# Side-chain substitutions in a minibinder for nucleoid-associated protein GH723_16650

Target, GH723_16650 from Iamiaceae: MTDPNGPSGFDLGGLLEQAQQMQQQLMAAQAEAAATVVEGSAGGGAVKVEVTGGLDFRTVQIDPSVIDPEDPSLLEDLVLAALHDAMAQVNEMQQGAVGGLDLGALGGGLPGGGAQGELGGLFGEGD

Starting minibinder, 87 residues: SSPYRRRLVRDLLTQIGGEAGAIGSLVRERAGELSAEQRAALKQDLEDLRARVERIGRKTGEPKAKVVLAKIDAAIDVVDKVDAALQ

The predicted pose of the binder on its target:
């Protein structure tokens, strides 16, 4: 800043402060989203999964009626679908928090949430 | 099979169909933002969903499985057409 009293010098200092305030607000929004719990589900709620925006998986609830030791494939399908739905909820929440492009909607293994960026894409590509 | 388990299968198939539809819409609407590698990964996801729906349909006899297969095939076609356009 060459002239703190001039319009250019004062405007430059104010722009830097506004940029720092915007960065702090963005970081706070991202932290809030990372701590927020969302729910994915499948089978009309027969399987439910809770996860945070920071990908901390918290709980799994399974309706006992879908548990069949002779045929686990229905439960396996439901769990996978609930996980896909949970990642979709995370992607939508993160998109709102950061205001960036929803590259998480690019899908990788999480079609319901669209393409989750690097995290979701790696999970879905793992097959 | 019980009426409850048939309902669960139908709900699962509906959800898979929605997943496939979302992938198709994403590729159609944001093709320019997707790399070739990302489109290939999405297509692999569709093929995995397709295999899963085929297995569910064969195992359960649920007629909705054929409807969902058609939705998945339509989404795969969208990816193939976008790939051809972006060569």
């Amino acid at each position: 800043m060459t002239d703190p009293n001039g319009p250019s010098g004062f405007d430059l200092g104010g722009l830097l402060e506004q940029a720092q305030q915007m960065q702090q607000q963005l970081m706070a929004a991202q932290a809030e989203a990372a701590a927020t719990v969302v729910e994915g589900s499948a089978g009309g709620g027969a399987v439910k999964v809770e996860v945070t925006g920071g990908l901390d998986f918290r709980t799994v609830q399974i309706d006992p009626s879908v548990i069949d030791p002779e045929d686990p494939s229905l439960l396996e399908d439901l769990v996978l679908a609930a996980l896909h739905d949970a990642m979709a909820q995370v992607n939508e929440m993160q998109q709102g928090a950061v205001g960036g492009l929803d590259l998480g909607a690019l899908g990788g293994g999480l079609p319901g949430g669209g393409a989750q960026g690097e995290l979701g894409g790696l999970f879905g590509e793992g097959d | 099979s019980s009426p409850y388990r048939r309902r669960l299968v139908r709900d699962l198939l509906t959800q898979i169909g929605g997943e496939a539809g979302a992938i198709g819409s994403l590729v159609r609407e944001r093709a320019g933002e997707l790399s070739a590698e990302q489109r290939a990964a999405l297509k692999q996801d569709l093929e995995d969903l397709r295999a899963r729906v085929e297995r569910i349909g064969r195992k359960t006899g649920e007629p909705k499985a054929k409807v969902v297969l058609a939705k998945i095939d339509a989404a795969i076609d969208v990816v193939d057409k976008v790939d051809a356009a972006l060569q």

The site combined small target residues (S41, A42, G43) with a helical surface where the target's L78, L80 and A81 lay beside acidic D77. The binder's first helix ran from Y4, near target D63 and S65, to E19, against target H84. Its second helix presented R52, R55 and K59 to the acidic surface around target D71 and D77.

All structures and binding effects described here were predicted by computation, and none was measured. Each design was made from, and compared with, the best so far, called the working design.

## The binder's periphery and the start of helix 1

Design 1 combined E33Y and D48A, which were predicted to be binding-neutral. Neither the loop position nor the helix 2 position held a steady target contact before or after. The pose shifted and binder R5 gained a salt bridge to target D68, without net benefit. The starting sequence was retained.

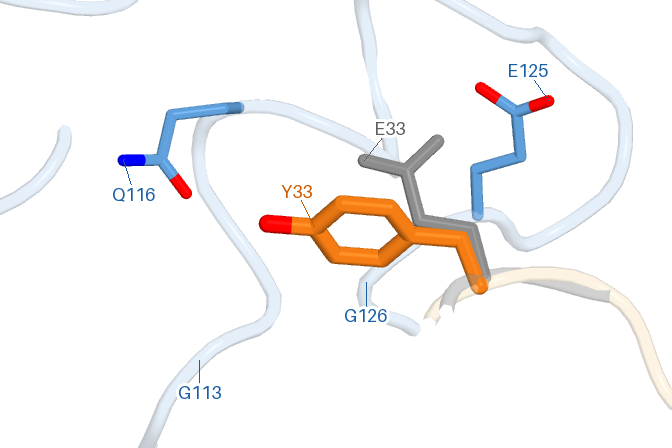
E33Y near target G113, Q116, E125 and G126, with the old binder laid onto the new pose (old side chain gray, new orange, target residues blue). The close-ups each come from a single predicted structure, whose polar contacts are dashed; the text follows the consensus of the predictions, so the two can differ.

Design 2, with Y4R and A31P, was a predicted winner for binding. Binder R4 stayed against target S65 but lost the tyrosine's hydrogen bonds to it and to D63, while loop position 31 remained out of contact. In the shifted pose, binder R5 formed salt bridges with target D68 and D71 and lay against L74. That may explain the gain, although neither substitution can be credited alone. Both entered the working design.

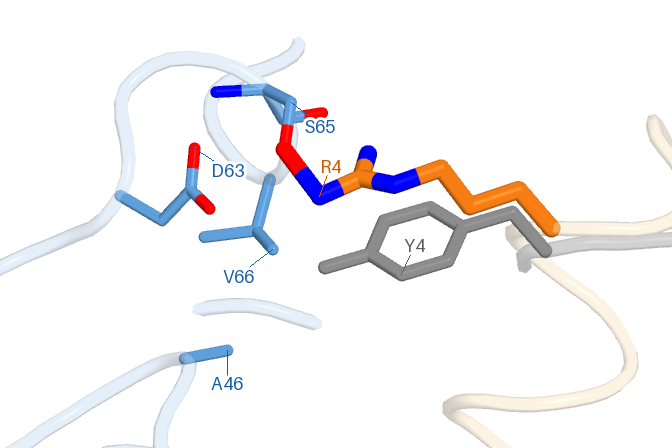
Y4R with target A46, D63, S65 and V66.

## The middle of helix 1 and the acidic surface

Relative to the working design, L12V with R30K (design 3) seemed to disfavor the modelled complex. Binder V12 kept the leucine's contacts with target D77 and L78 and added A81, while loop position 30 lost a glancing contact with target G126. Binder R52 no longer rested against target D77. The shorter valine may have fitted less well despite its new neighbor.

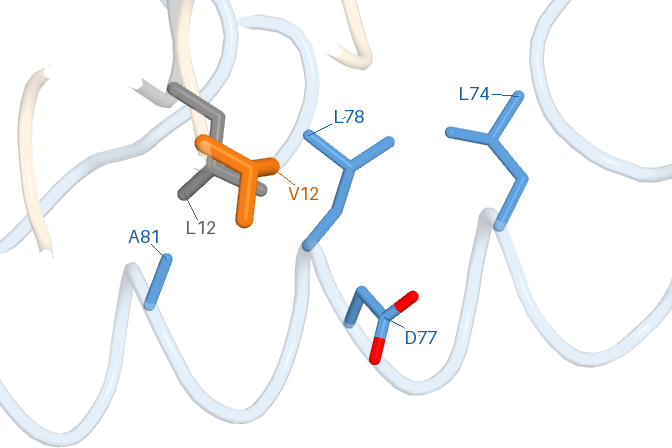
L12V with target L74, D77, L78 and A81.

Design 4, R5N with E19S, was a large loss for predicted binding. Binder R5 had paired with target D68 and D71, and binder E19 had hydrogen-bonded to target H84. The variant could not be placed reliably on the target. Shorter, uncharged side chains may have weakened both ends of the helix's contact surface at once.

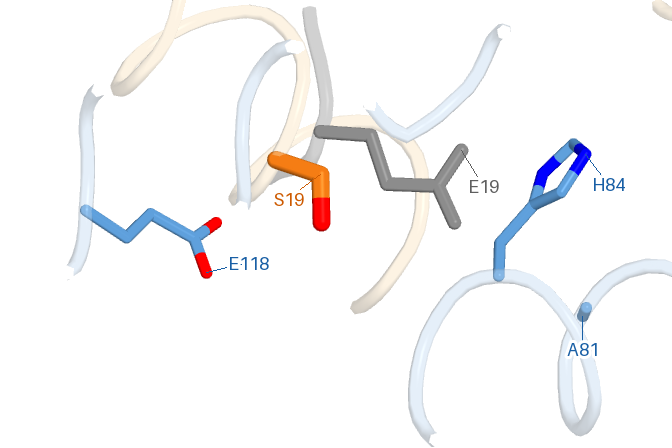
E19S near target A81, H84 and E118, with the variant laid onto the earlier pose.

For this binder, L42F with R55K (design 5) was predicted to hinder binding severely. Binder position 42 had no steady contact with either side chain. At position 55, lysine failed to keep arginine's salt bridge to target D77, and binder R52 lost its packing there. Lysine preserves the charge, but arginine's longer reach and broad guanidinium group may suit this carboxylate better.

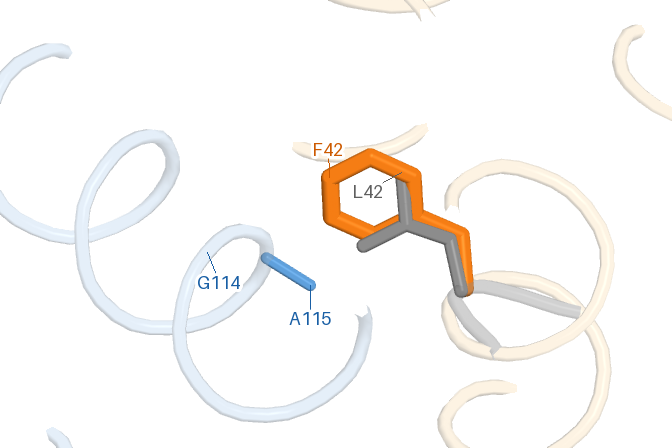
L42F near target G114 and A115, with the old binder laid onto the new pose.

Design 6, L12I alone, was a heavy loser in predicted binding. Binder I12 still met target D77 and L78, and binder L8 gained contact with L78, but R52 again lost its packing against D77. These contacts hardly explain so large a loss. Isoleucine, like valine, branches next to the backbone, so the site probably preferred leucine's shape.

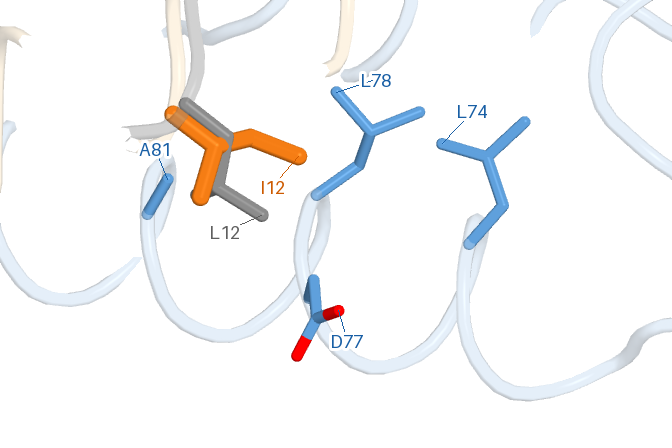
L12I with target L74, D77, L78 and A81.

Compared with the working design, D11E with R55N (design 7) appeared to disfavor complex formation in the prediction. Binder E11 stayed against target G43 and added a hydrogen bond to the G44 backbone. Binder N55, short and neutral, gave up the salt bridge to target D77 and only grazed S73. That loss may have outweighed the new bond.

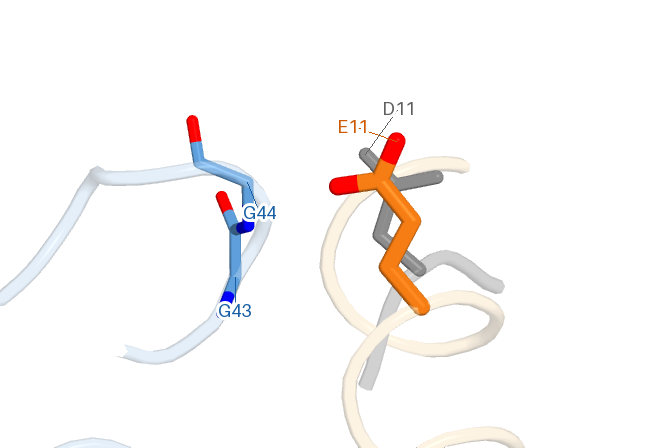
D11E with target G43 and G44.

## The edges of the interface

Design 8, R4H with Q38R, was a gain for modelled binding. Where arginine had simply rested against target S65, binder H4 hydrogen-bonded to it. Binder position 38 went from no steady contact to brushing target G121. The compact, polar imidazole was a plausible source of the gain, though its effect was not isolated. Both substitutions were carried forward.

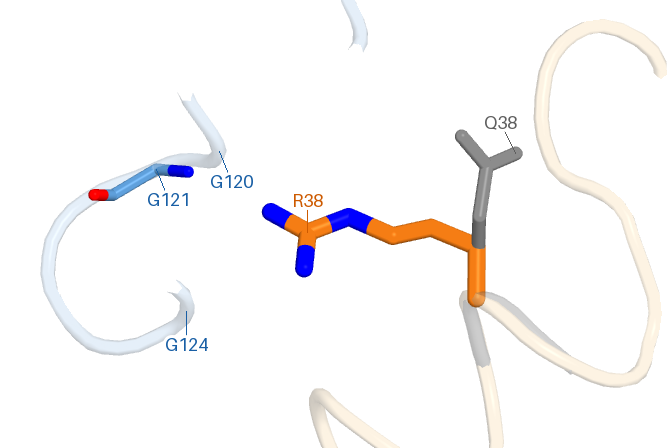
Q38R near target G120, G121 and G124, with the old binder laid onto the new pose.

In design 9, L49T was predicted to be binding-neutral. Binder position 49 lost a marginal contact with target H84, and binder E19 lost its hydrogen bond and packing with the same histidine. Contact with H84 therefore seemed dispensable in this setting. The working design kept L49.

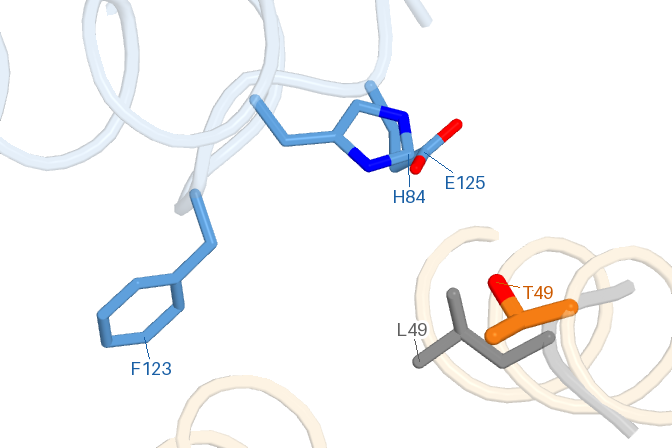
L49T with target H84, F123 and E125.

## The face toward target D77, L78 and H84

Design 10 paired L12Y with D45S and was a decided loser for predicted binding. No dependable arrangement of the complex emerged. Binder L12 had fitted against target D77 and L78, where a bulky tyrosine may have lacked room. Binder D45 had hydrogen-bonded to the target's G124 backbone, so its replacement could also have contributed.

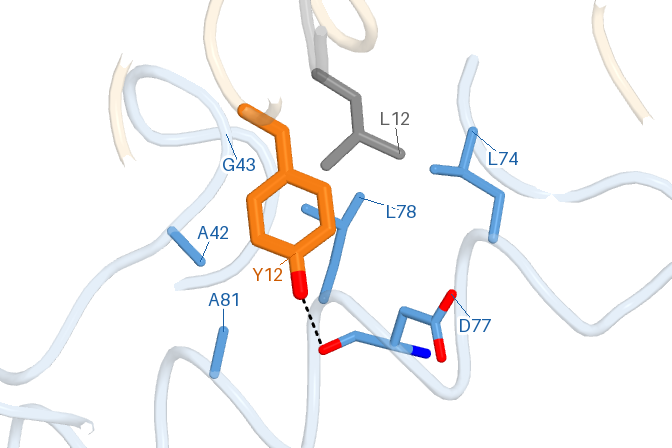
L12Y with target A42, G43, L74, D77, L78 and A81.

Against the working design, E19F with R55K (design 11) seemed to disfavor the modelled complex strongly, and its geometry was left uncertain. Phenylalanine could not reproduce binder E19's hydrogen bond to target H84. Lysine again replaced binder R55, a partner of target D77, adding to the suspicion raised by design 5.

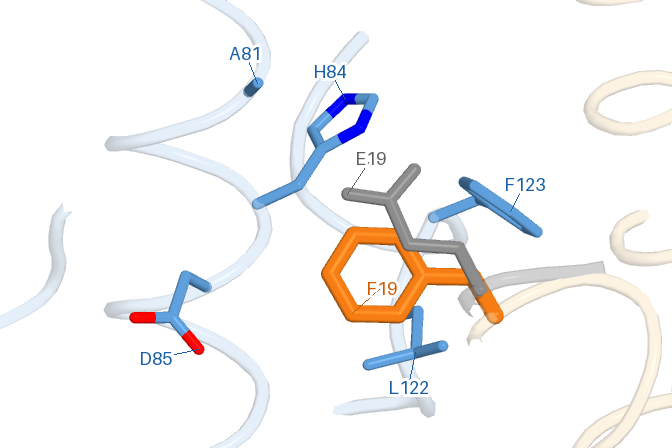
E19F near target A81, H84, D85, L122 and F123, with the variant laid onto the earlier pose.

Design 12, I23L, was a non-event for predicted binding. Binder I23 had no steady target contact, and leucine only skimmed target G109. The exchange of isomers that had been so costly at position 12 mattered little at this fringe position. It was not adopted.

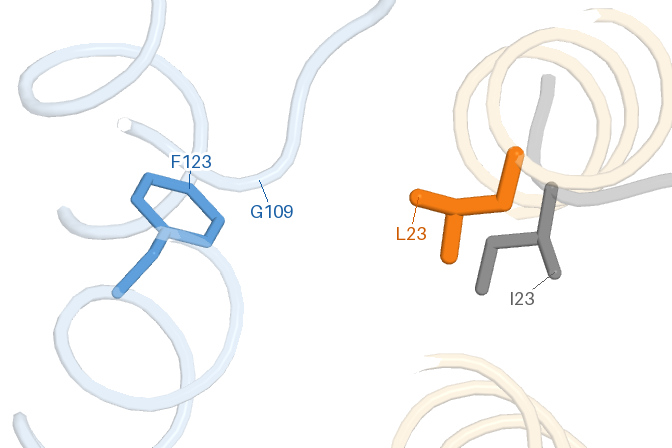
I23L with target G109 and F123.

## The nonpolar patch and its polar neighbors

In design 13, L8I was predicted to help binding. Binder L8 had touched target G43 and L74, whereas I8 settled against A46, V66 and L78. As the pose shifted, binder V9 took up contact with target L74, H4 hydrogen-bonded to target D63, and D11 reached target G44. Isoleucine's branched shape apparently suited this nonpolar patch and reseated the helix. I8 joined the working design.

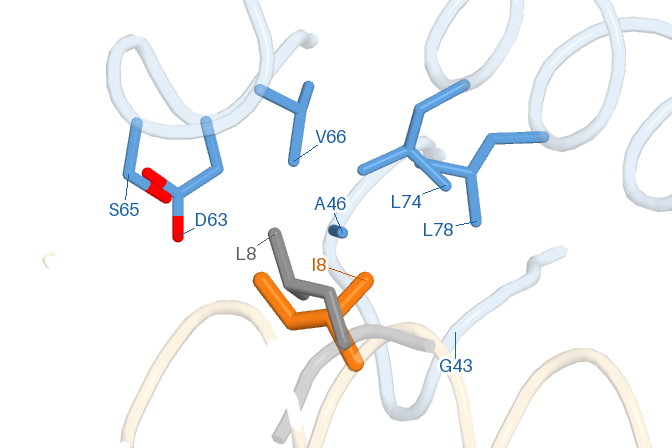
L8I with target G43, A46, D63, S65, V66, L74 and L78.

Design 14, R5Q with E19L, was a major loser in predicted binding. Binder Q5 kept the hydrogen bond that arginine now made to the target's S65 backbone, but lost contact with L74. Binder L19 exchanged a hydrogen bond to target H84 for packing against L122. Binder Q15 also lost its bond to the target's A81 backbone, and R52 its packing against target D77, suggesting a disturbance across both helices.

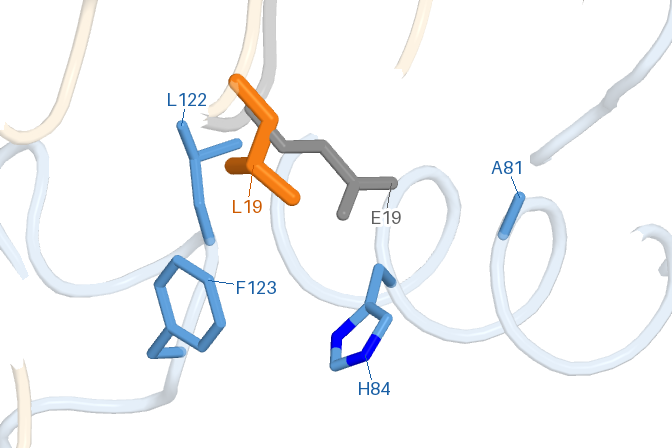
E19L with target A81, H84, L122 and F123.

Relative to the working design, R5S with K59E (design 15) appeared to disfavor the computed complex sharply. Binder S5 scarcely reached target S65 and no longer met L74. Binder E59 kept the hydrogen bond to target S73, but put a negative charge beside D71, where lysine had formed a salt bridge. Repulsion and lost reach probably both contributed.

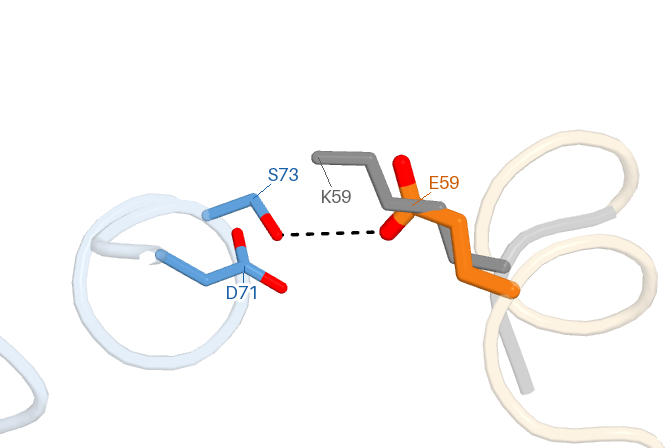
K59E with target D71 and S73.

Design 16, I8M with Q15I, was a large loss for predicted binding and yielded no trustworthy placement. Flexible methionine may have fitted target A46, V66 and L78 less snugly than binder I8. Binder Q15 had lain against target A42 and hydrogen-bonded to the backbone of S41, G43 and A81, which an isoleucine side chain cannot do.

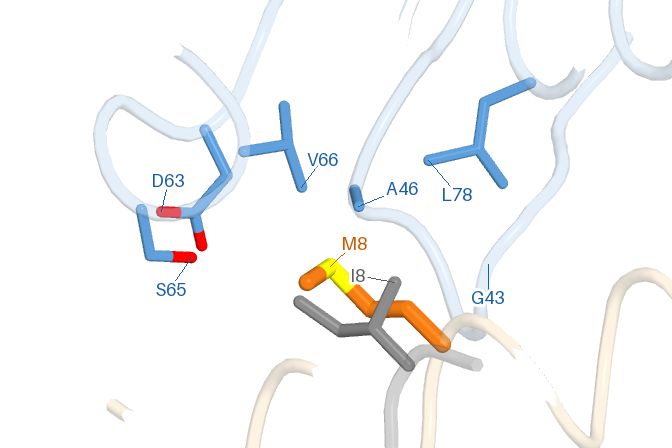
I8M with target G43, A46, D63, S65, V66 and L78.

## What the target favored in a binder

Design 13 was the best overall, with a confidently modelled interface and far better predicted binding than the start. It carried Y4H, L8I, A31P and Q38R.

Final sequence: SSPHRRRIVRDLLTQIGGEAGAIGSLVRERPGELSAERRAALKQDLEDLRARVERIGRKTGEPKAKVVLAKIDAAIDVVDKVDAALQ

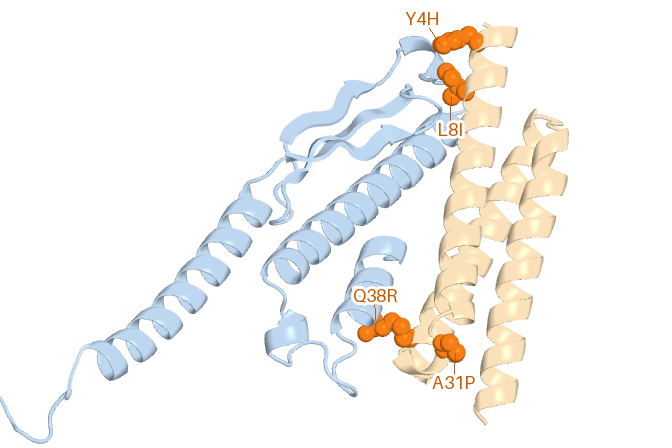
The final complex, with the target pale blue, the binder pale orange and side chains that differ from the start as orange spheres.

The predictions favored precisely shaped aliphatic residues on binder helix 1: isoleucine at position 8 for target A46, V66 and L78, and leucine at position 12 for target D77 and L78. Single substitutions supported both choices.

The evidence for the surrounding polar residues came mainly from paired substitutions. It favored binder H4 near target D63 and S65, the long R5 across S65 and L74, and Q15 for the target's exposed backbone. Binder E19 was best retained, although its bond to target H84 did not appear essential. On helix 2, the predictions favored positive charge, with R52 and R55 facing target D77 and K59 facing D71.

The changes to avoid, by these predictions, were β-branched or bulky residues at binder position 12, shorter side chains at 5, a nonpolar residue at 15, an acid at 59, and even the conservative exchange of arginine for lysine at 55.